Substitutions in a minibinder against a cupin domain protein

The target is a cupin domain-containing protein from a Deltaproteobacteria bacterium.

Target sequence: MVKYLVEQEVKGDVFPEPFARTIKHLASPQTLGTQKIWLGIDEIQPHNSSNGHAHGGQEEVFFFLSGQGQVKLNEEEIEVGPGYCVFCPMGSFHQVINPGETILRFVAVVSPPFTPEGFGSSHGKTRKG

Starting binder sequence: SEEERQERIAELETQRAALRQMLSPLEDEIESLDEEMREAREEFRGQEDSEEFQRKRREYRKYRRFLRKWIRRGERALRRVERELRELQQ

Modelled complex:
């Protein structure tokens, strides 16, 4: 049987201000059973941001669907909007910032996929505060 | 009601955990940035007036200030959550 989800039916994980966003897990080991890829939708509320440090060995790609915003990759910055595709290499720190008044909506792809314990902004760094 | 109180506590505990998770990589990036600047100061010892070093220092200060802005917003939010939890759990 073909494994699928309808994105509009996925509830997603919700974060509080000032990091208010909804993250919908679409393709993952825990949802569609992918082994190498995590893919989801991120929706960042006005005047909020996401942030994350690529866990060792992980690469991340963002593909922007609607809204206008900024991606900071370490200290570098790019303005983003629909159709932009941004690569975050292994070990990089990134922030996706919504300075506007509409939701900033994008696809995120991560490989290898998040583990349940590693989901979030600070992955696998239990020995360091 | 007690049921509503317990639901609010659980919600706040979730928010607290999420805020801590979001703040941690910002704090880690500050630490990495500060270490890079310490290394740059060593590399440019005796050449601190050079345009290259001064540009690095300006970019460091700008980026650090930006990260601190988000950290302060997150810390403020975290303090609000912790205060409400204390009030509900007394």

All structures and binding outcomes here are predictions from models of the target and binder together, not measurements.

1. What do Q15→K/L19→V/Y63→Q do, spread over the binder's two helices? Result: The predicted effect is negative. K15 still meets the target's P16, but the shorter V19 no longer reaches the target's F19. Q63 keeps a hydrogen bond to the backbone of target N74 while losing the tyrosine's packing against that residue. Reduced packing may explain the decline, though no single substitution can be blamed. The starting design remains the parent sequence.

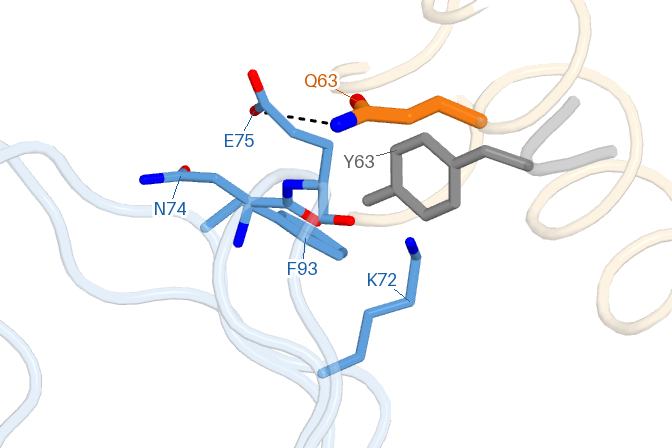
Y63→Q near target K72, N74, E75 and F93, with the old side chain in gray, the new one in orange and target residues in blue. Only one of the repeated predictions is pictured each time, with dashes for its possible hydrogen bonds; the text goes by what most predictions agree on, which may be fewer bonds.

2. How does L67→Y fare in helix 2? Result: It is predicted to diminish binding. Tyrosine rests against the target's F93 as leucine did, but the binder moves, and helix 1 loses contacts with target F15, P16 and F19. The larger ring may be accommodated at the expense of the other helix. L67 stays.

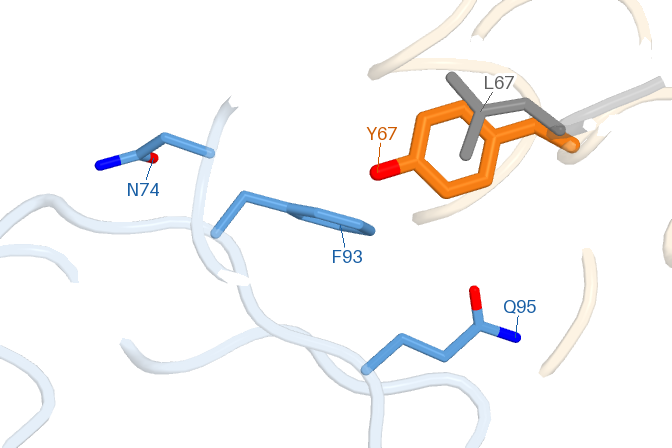
L67→Y with target N74, F93 and Q95.

3. What follows from Q21→L in helix 1? Result: Predicted binding is essentially unchanged. The glutamine only grazes target F119 and S121, and leucine only grazes target N51. A greasier side chain probably gains little where so little of it is buried. The parent sequence is retained.

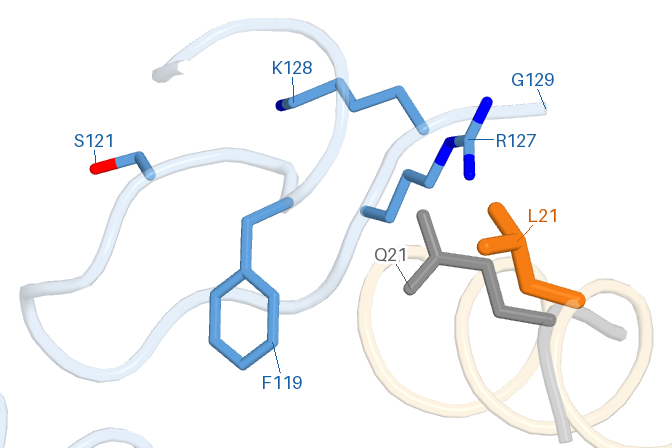
Q21→L with target F119, S121 and R127.

4. What happens with A77→L in helix 2? Result: The predicted effect is strongly negative. Alanine lies at the edge of the target's loop residues E17 and P18, and with leucine the binder cannot be placed reliably. Leucine may fit poorly against this loop, but there are no dependable contacts to confirm a cause. A77 stays.

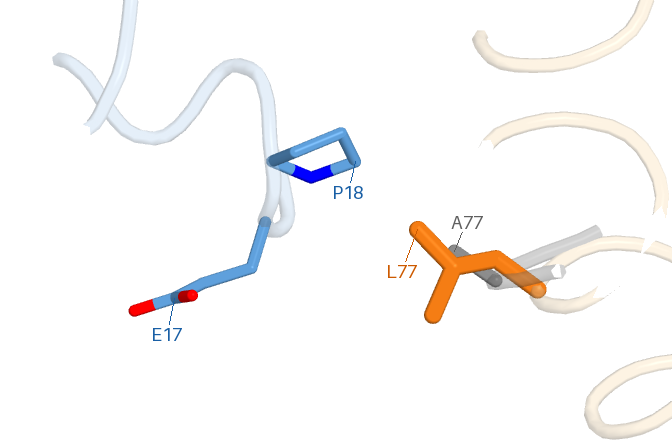
A77→L with target E17 and P18, the variant overlaid on the parent's pose.

5. How does the binder respond to M22→W in helix 1? Result: This is predicted to diminish binding sharply. Methionine nestles against target F15 and F19 while its backbone forms a hydrogen bond to target N51. The tryptophan variant has no trustworthy docked position, suggesting that a broad, rigid ring cannot occupy the space used by a flexible chain. M22 stays.

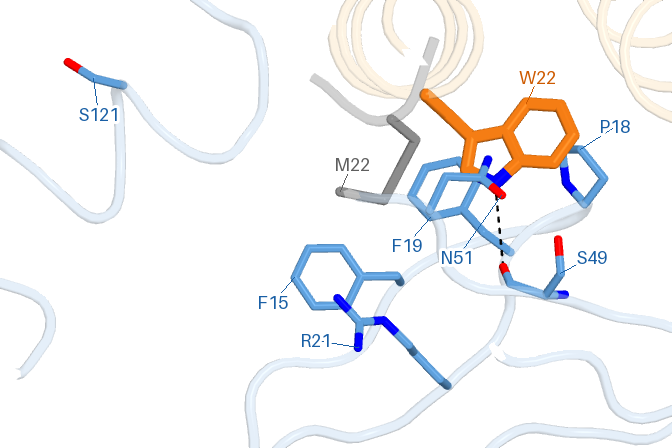
M22→W with target F15, F19, R21 and N51.

6. What does Q21→S do in helix 1? Result: The predicted effect is neutral. Serine brushes target F15 in place of the glutamine's faint contacts, and binder L67 loses its contact with target F93 at no evident cost. With leucine and serine both tolerated, position 21 seems to contribute little in this parent sequence, which is kept.

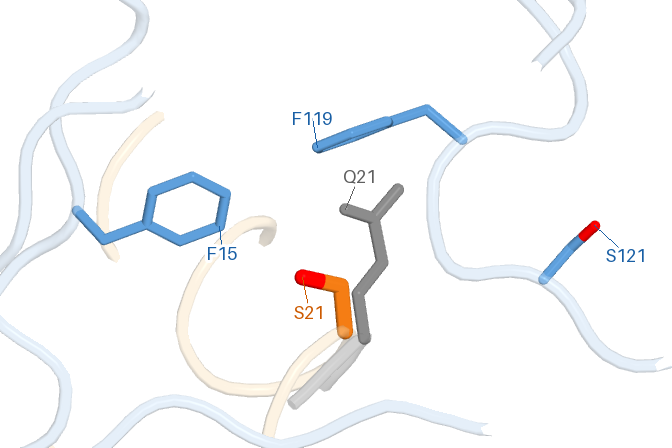
Q21→S with target F15, F119 and S121.

7. What comes of L26→S in helix 1? Result: Predicted binding falls steeply. Leucine spans the target's F19, N51 and F93, linking a loop to the strands, and the serine variant yields no reliable complex. A small polar group probably cannot replace the hydrophobic filling between the two target phenylalanines. L26 stays.

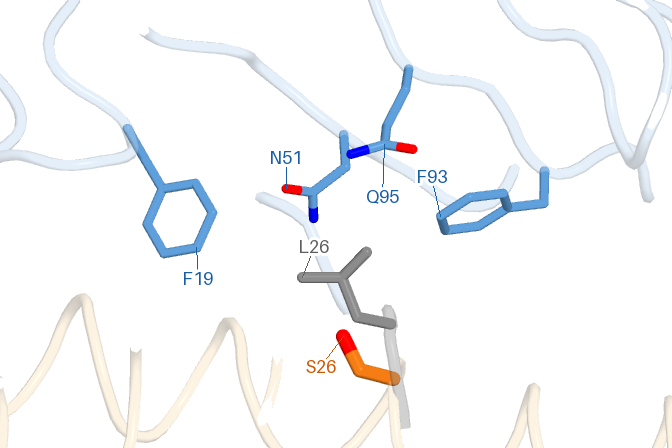
L26→S with target F19, N51, F93 and Q95, the variant overlaid on the parent's pose.

8. What is the effect of S24→N in helix 1? Result: It makes no appreciable difference to predicted binding. Serine just skims the target's S122, and asparagine has no lasting target contact. An exchange of polar residues at the rim plausibly leaves little to gain or lose, and the parent sequence stands.

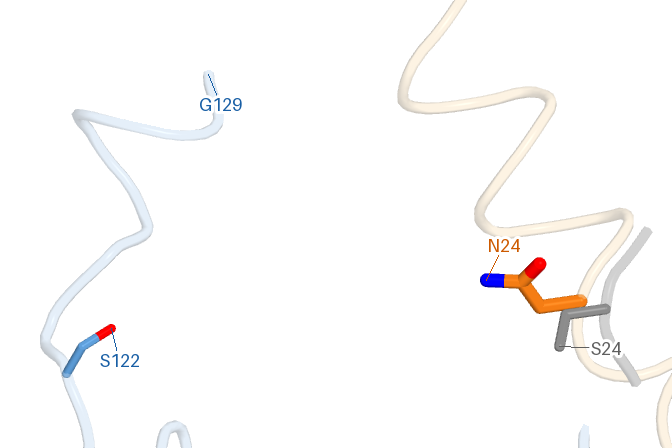
S24→N with target S122 and G129.

9. How does A18→Y fare in helix 1? Result: It is predicted to boost binding. Tyrosine keeps the alanine's contacts with target F15 and P16 and extends to target V14. Nearby, binder M22 gains contact with target S50, and binder P25 with target N51. The ring probably covers more of this nonpolar stretch than a methyl group can. This variant becomes the parent sequence.

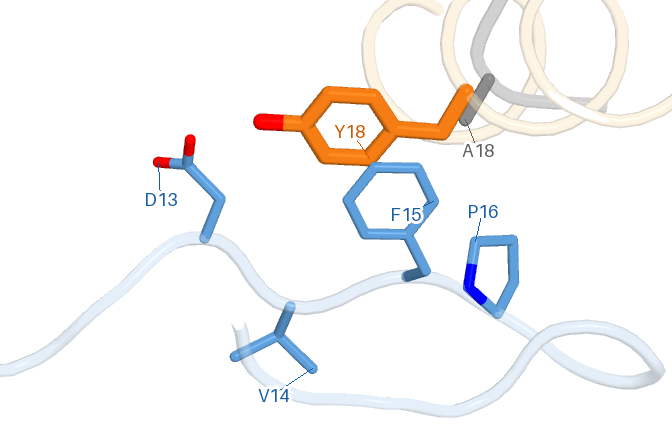
A18→Y with target D13, V14, F15 and P16.

10. What do Q15→D/Q21→D/G74→T do across the two helices? Result: The predicted effect is strongly negative. D15 gains a salt bridge to target R127, and T74 presses against target F19, which glycine hardly reached. However, D21 gives up the contacts with target F15 and F119 that glutamine makes in this parent sequence. The binder is displaced, losing the hydrogen bond from its M22 backbone to target N51 and the contact of its L23 with target F19. The new charge pairing apparently cannot offset these losses, and the variant is dropped.

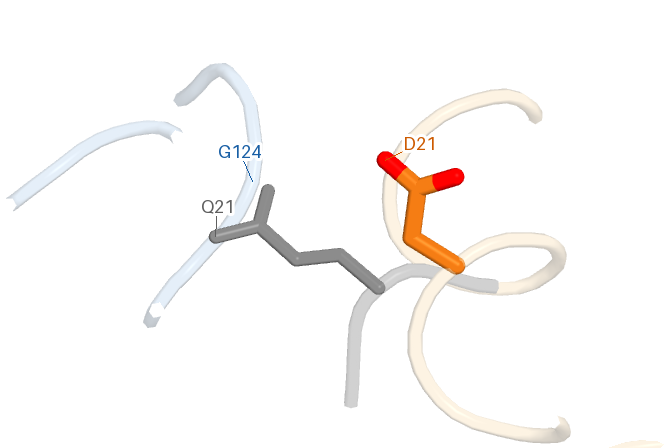
Q21→D with target G124, the old binder overlaid on the new pose.

11. What follows from T14→S/Y63→F/F66→W, the first in helix 1 and the others in helix 2? Result: The predicted effect is positive. Neither residue at binder position 14 holds a steady target contact. F63 gives up the hydrogen bond to the backbone of target N74, but stays against target N74 and E75 and adds target F93. W66 preserves contact with target K72 and I97 and adds a hydrogen bond to target Q95, which tryptophan's ring NH allows and phenylalanine cannot offer. The aromatic changes are plausible contributors, though neither is tested alone. All three enter the parent sequence.

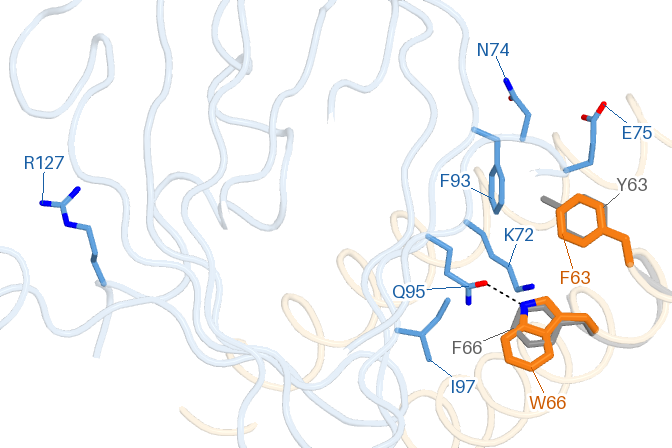
Y63→F/F66→W with target K72, N74, E75, F93, Q95 and I97.

12. What happens with M22→E/L67→E/A77→W, involving both helices? Result: Together they are predicted to diminish binding. E22 adds a salt bridge to target R21 and further hydrogen bonding to target N51, and E67 pairs with target K72. W77 lies against target E17 and P18, so a large residue at this position does not always prevent docking. Meanwhile, binder L19 loses target P16, and binder F63 loses target N74 and F93. Stripping water from carboxylates beside aromatic rings may cost more than the salt bridges return. The parent sequence is kept.

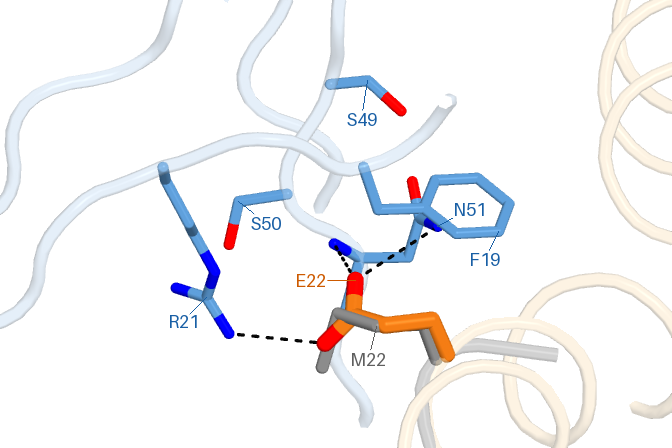
M22→E with target F19, R21, S49, S50 and N51.

13. How does S14→F/Y18→L/R73→W fare, again on both helices? Result: Predicted binding drops sharply, and no dependable complex emerges. In the current parent sequence, Y18 covers target F15, P16 and F19 and forms hydrogen bonds to target R21 and the F19 backbone. Binder R73 meets target P18 and bonds to the backbone of target H47, while binder S14 has no regular partner. Replacing two residues that combine packing with hydrogen bonding is a likely cause, though their shares are unknown. None of these substitutions is kept.

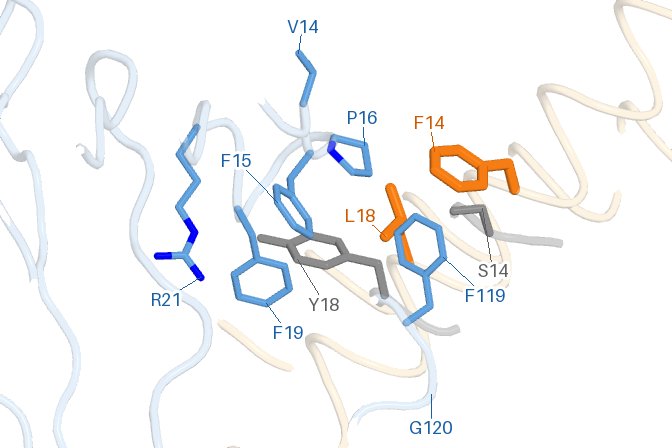
Y18→L/S14→F with target V14, F15, P16, F19 and R21.

14. What do Y18→R/M22→L/D28→E do in helix 1? Result: The predicted effect is strongly negative. R18 keeps target F15 and P16 but loses target F19 and the tyrosine's hydrogen bonds. L22 touches more of the target than methionine did, and E28 bonds to target S122, where aspartate only brushed target H55. Yet the binder slides, and its P25 leaves target N51 and G52. The added contacts seem a poor exchange for the original seating, and the parent sequence stands.

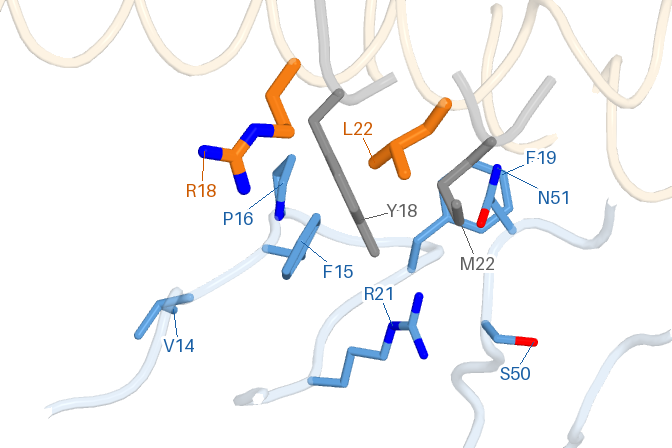
Y18→R/M22→L with target F15, P16, F19, R21 and N51.

15. What comes of Y18→N/E29→K/G74→S, across both helices? Result: This variant is predicted to diminish binding greatly. The binder docks differently, with N18, K29 and S74 only glancing off target P29, E117 and Q30, respectively. The interactions of binder Y18 are gone, as is the contact of binder E29 with target F93. Losing the ring, reversing a charge or enlarging the glycine could each contribute. The variant is set aside.

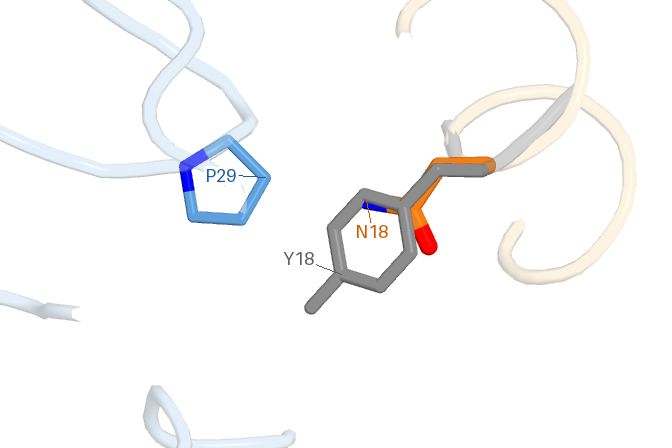
Y18→N with target P29, the old binder overlaid on the new pose.

16. What is the effect of E13→D/Q15→V in helix 1 together with G74→A in helix 2? Result: The predicted effect is negative, and large. Binder position 13 remains without a steady target contact, and V15 meets target P16 as glutamine did. A74 now bears on target F19, the binder repositions, and its Y18 loses the hydrogen bonds to target R21 and the F19 backbone. Even a methyl group may crowd this loop. That fits the threonine and serine variants too, although position 74 is never changed alone. The parent sequence is retained.

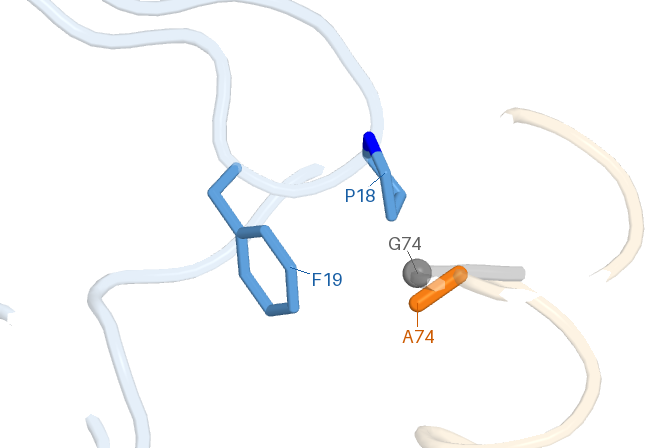
G74→A with target P18 and F19.

17. How does P25→A fare in helix 1? Result: It is predicted to diminish binding substantially. Proline fits against target N51, G52 and F93, whereas alanine makes only a faint contact with target G52. As the binder moves, the hydrogen bonds from its Y18 to target F19 and R21, and from its M22 backbone to target N51, disappear. Although proline usually disrupts helices, here its ring and the bend it may impose seem to suit the surface. P25 stays.

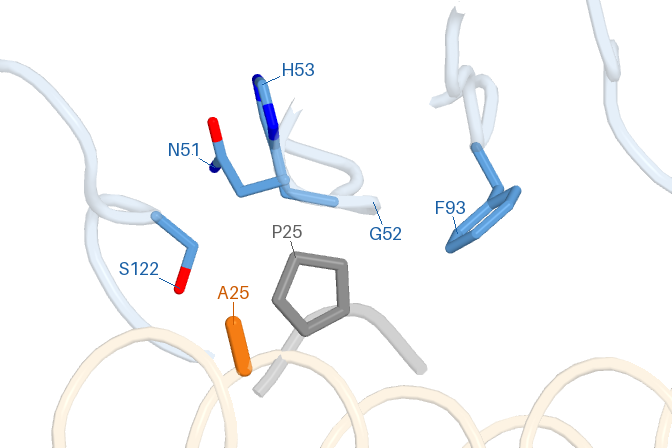
P25→A with target N51, G52, H53 and F93.

18. What does Y18→I do in helix 1? Result: Predicted binding declines steeply. Isoleucine retains target F15 and P16 but misses target F19 and has no hydroxyl for hydrogen bonding. The binder settles at an offset, loosening its M22 and P25 from target N51. This lone substitution suggests that hydrophobicity is not enough, and that tyrosine's reach, flat ring or polar tip matters. Y18 stays.

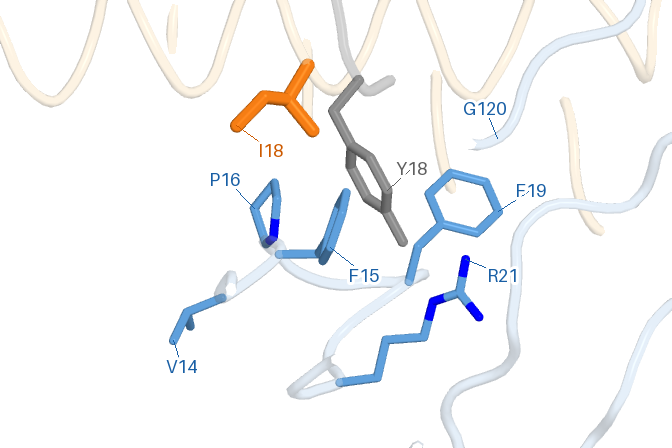
Y18→I with target F15, P16, F19 and R21.

The best design overall is variant 11, which carries T14→S/A18→Y/Y63→F/F66→W relative to the start. It is predicted to bind far better than the starting design, and its interface is modeled with confidence.

Final binder sequence: SEEERQERIAELESQRAYLRQMLSPLEDEIESLDEEMREAREEFRGQEDSEEFQRKRREYRKFRRWLRKWIRRGERALRRVERELRELQQ

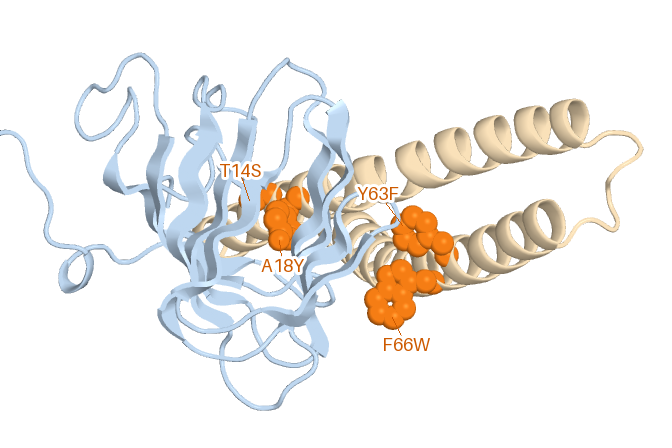
The whole final complex, with the target in pale blue, the binder in pale orange and side chains that differ from the start as orange spheres.

What does this target want from a binder? The predictions favor close, largely nonpolar packing over the target's F15, P16, F19 and F93, supported by hydrogen bonds. On binder helix 1, that means tyrosine at 18 to cover the target loop and bond to target R21, flexible methionine at 22, proline at 25 against target N51 and G52, and leucine at 26 between target F19 and F93. Binder L19 and L23 add cover for target F19.

On helix 2, the predictions favor F63 and W66, tested together, over the target surface around K72, N74, F93, Q95 and I97, with leucine at 67. Binder W70 lies against target F19, N48 and S49, and binder R73 bonds to the backbone of target H47, though neither is tested alone. Keeping binder G74 and A77 is the safer choice beside the target loop.

The predictions argue against replacing binder Y18, P25 or L26, against large rings at binder positions 22 and 67, and against trading central packing for salt bridges. Binder positions 21 and 24 tolerate the uncharged substitutions tried in the starting design but show no predicted gain. Overall, the models favor added contacts that leave the binder seated where it is, since every variant that moves it fares worse.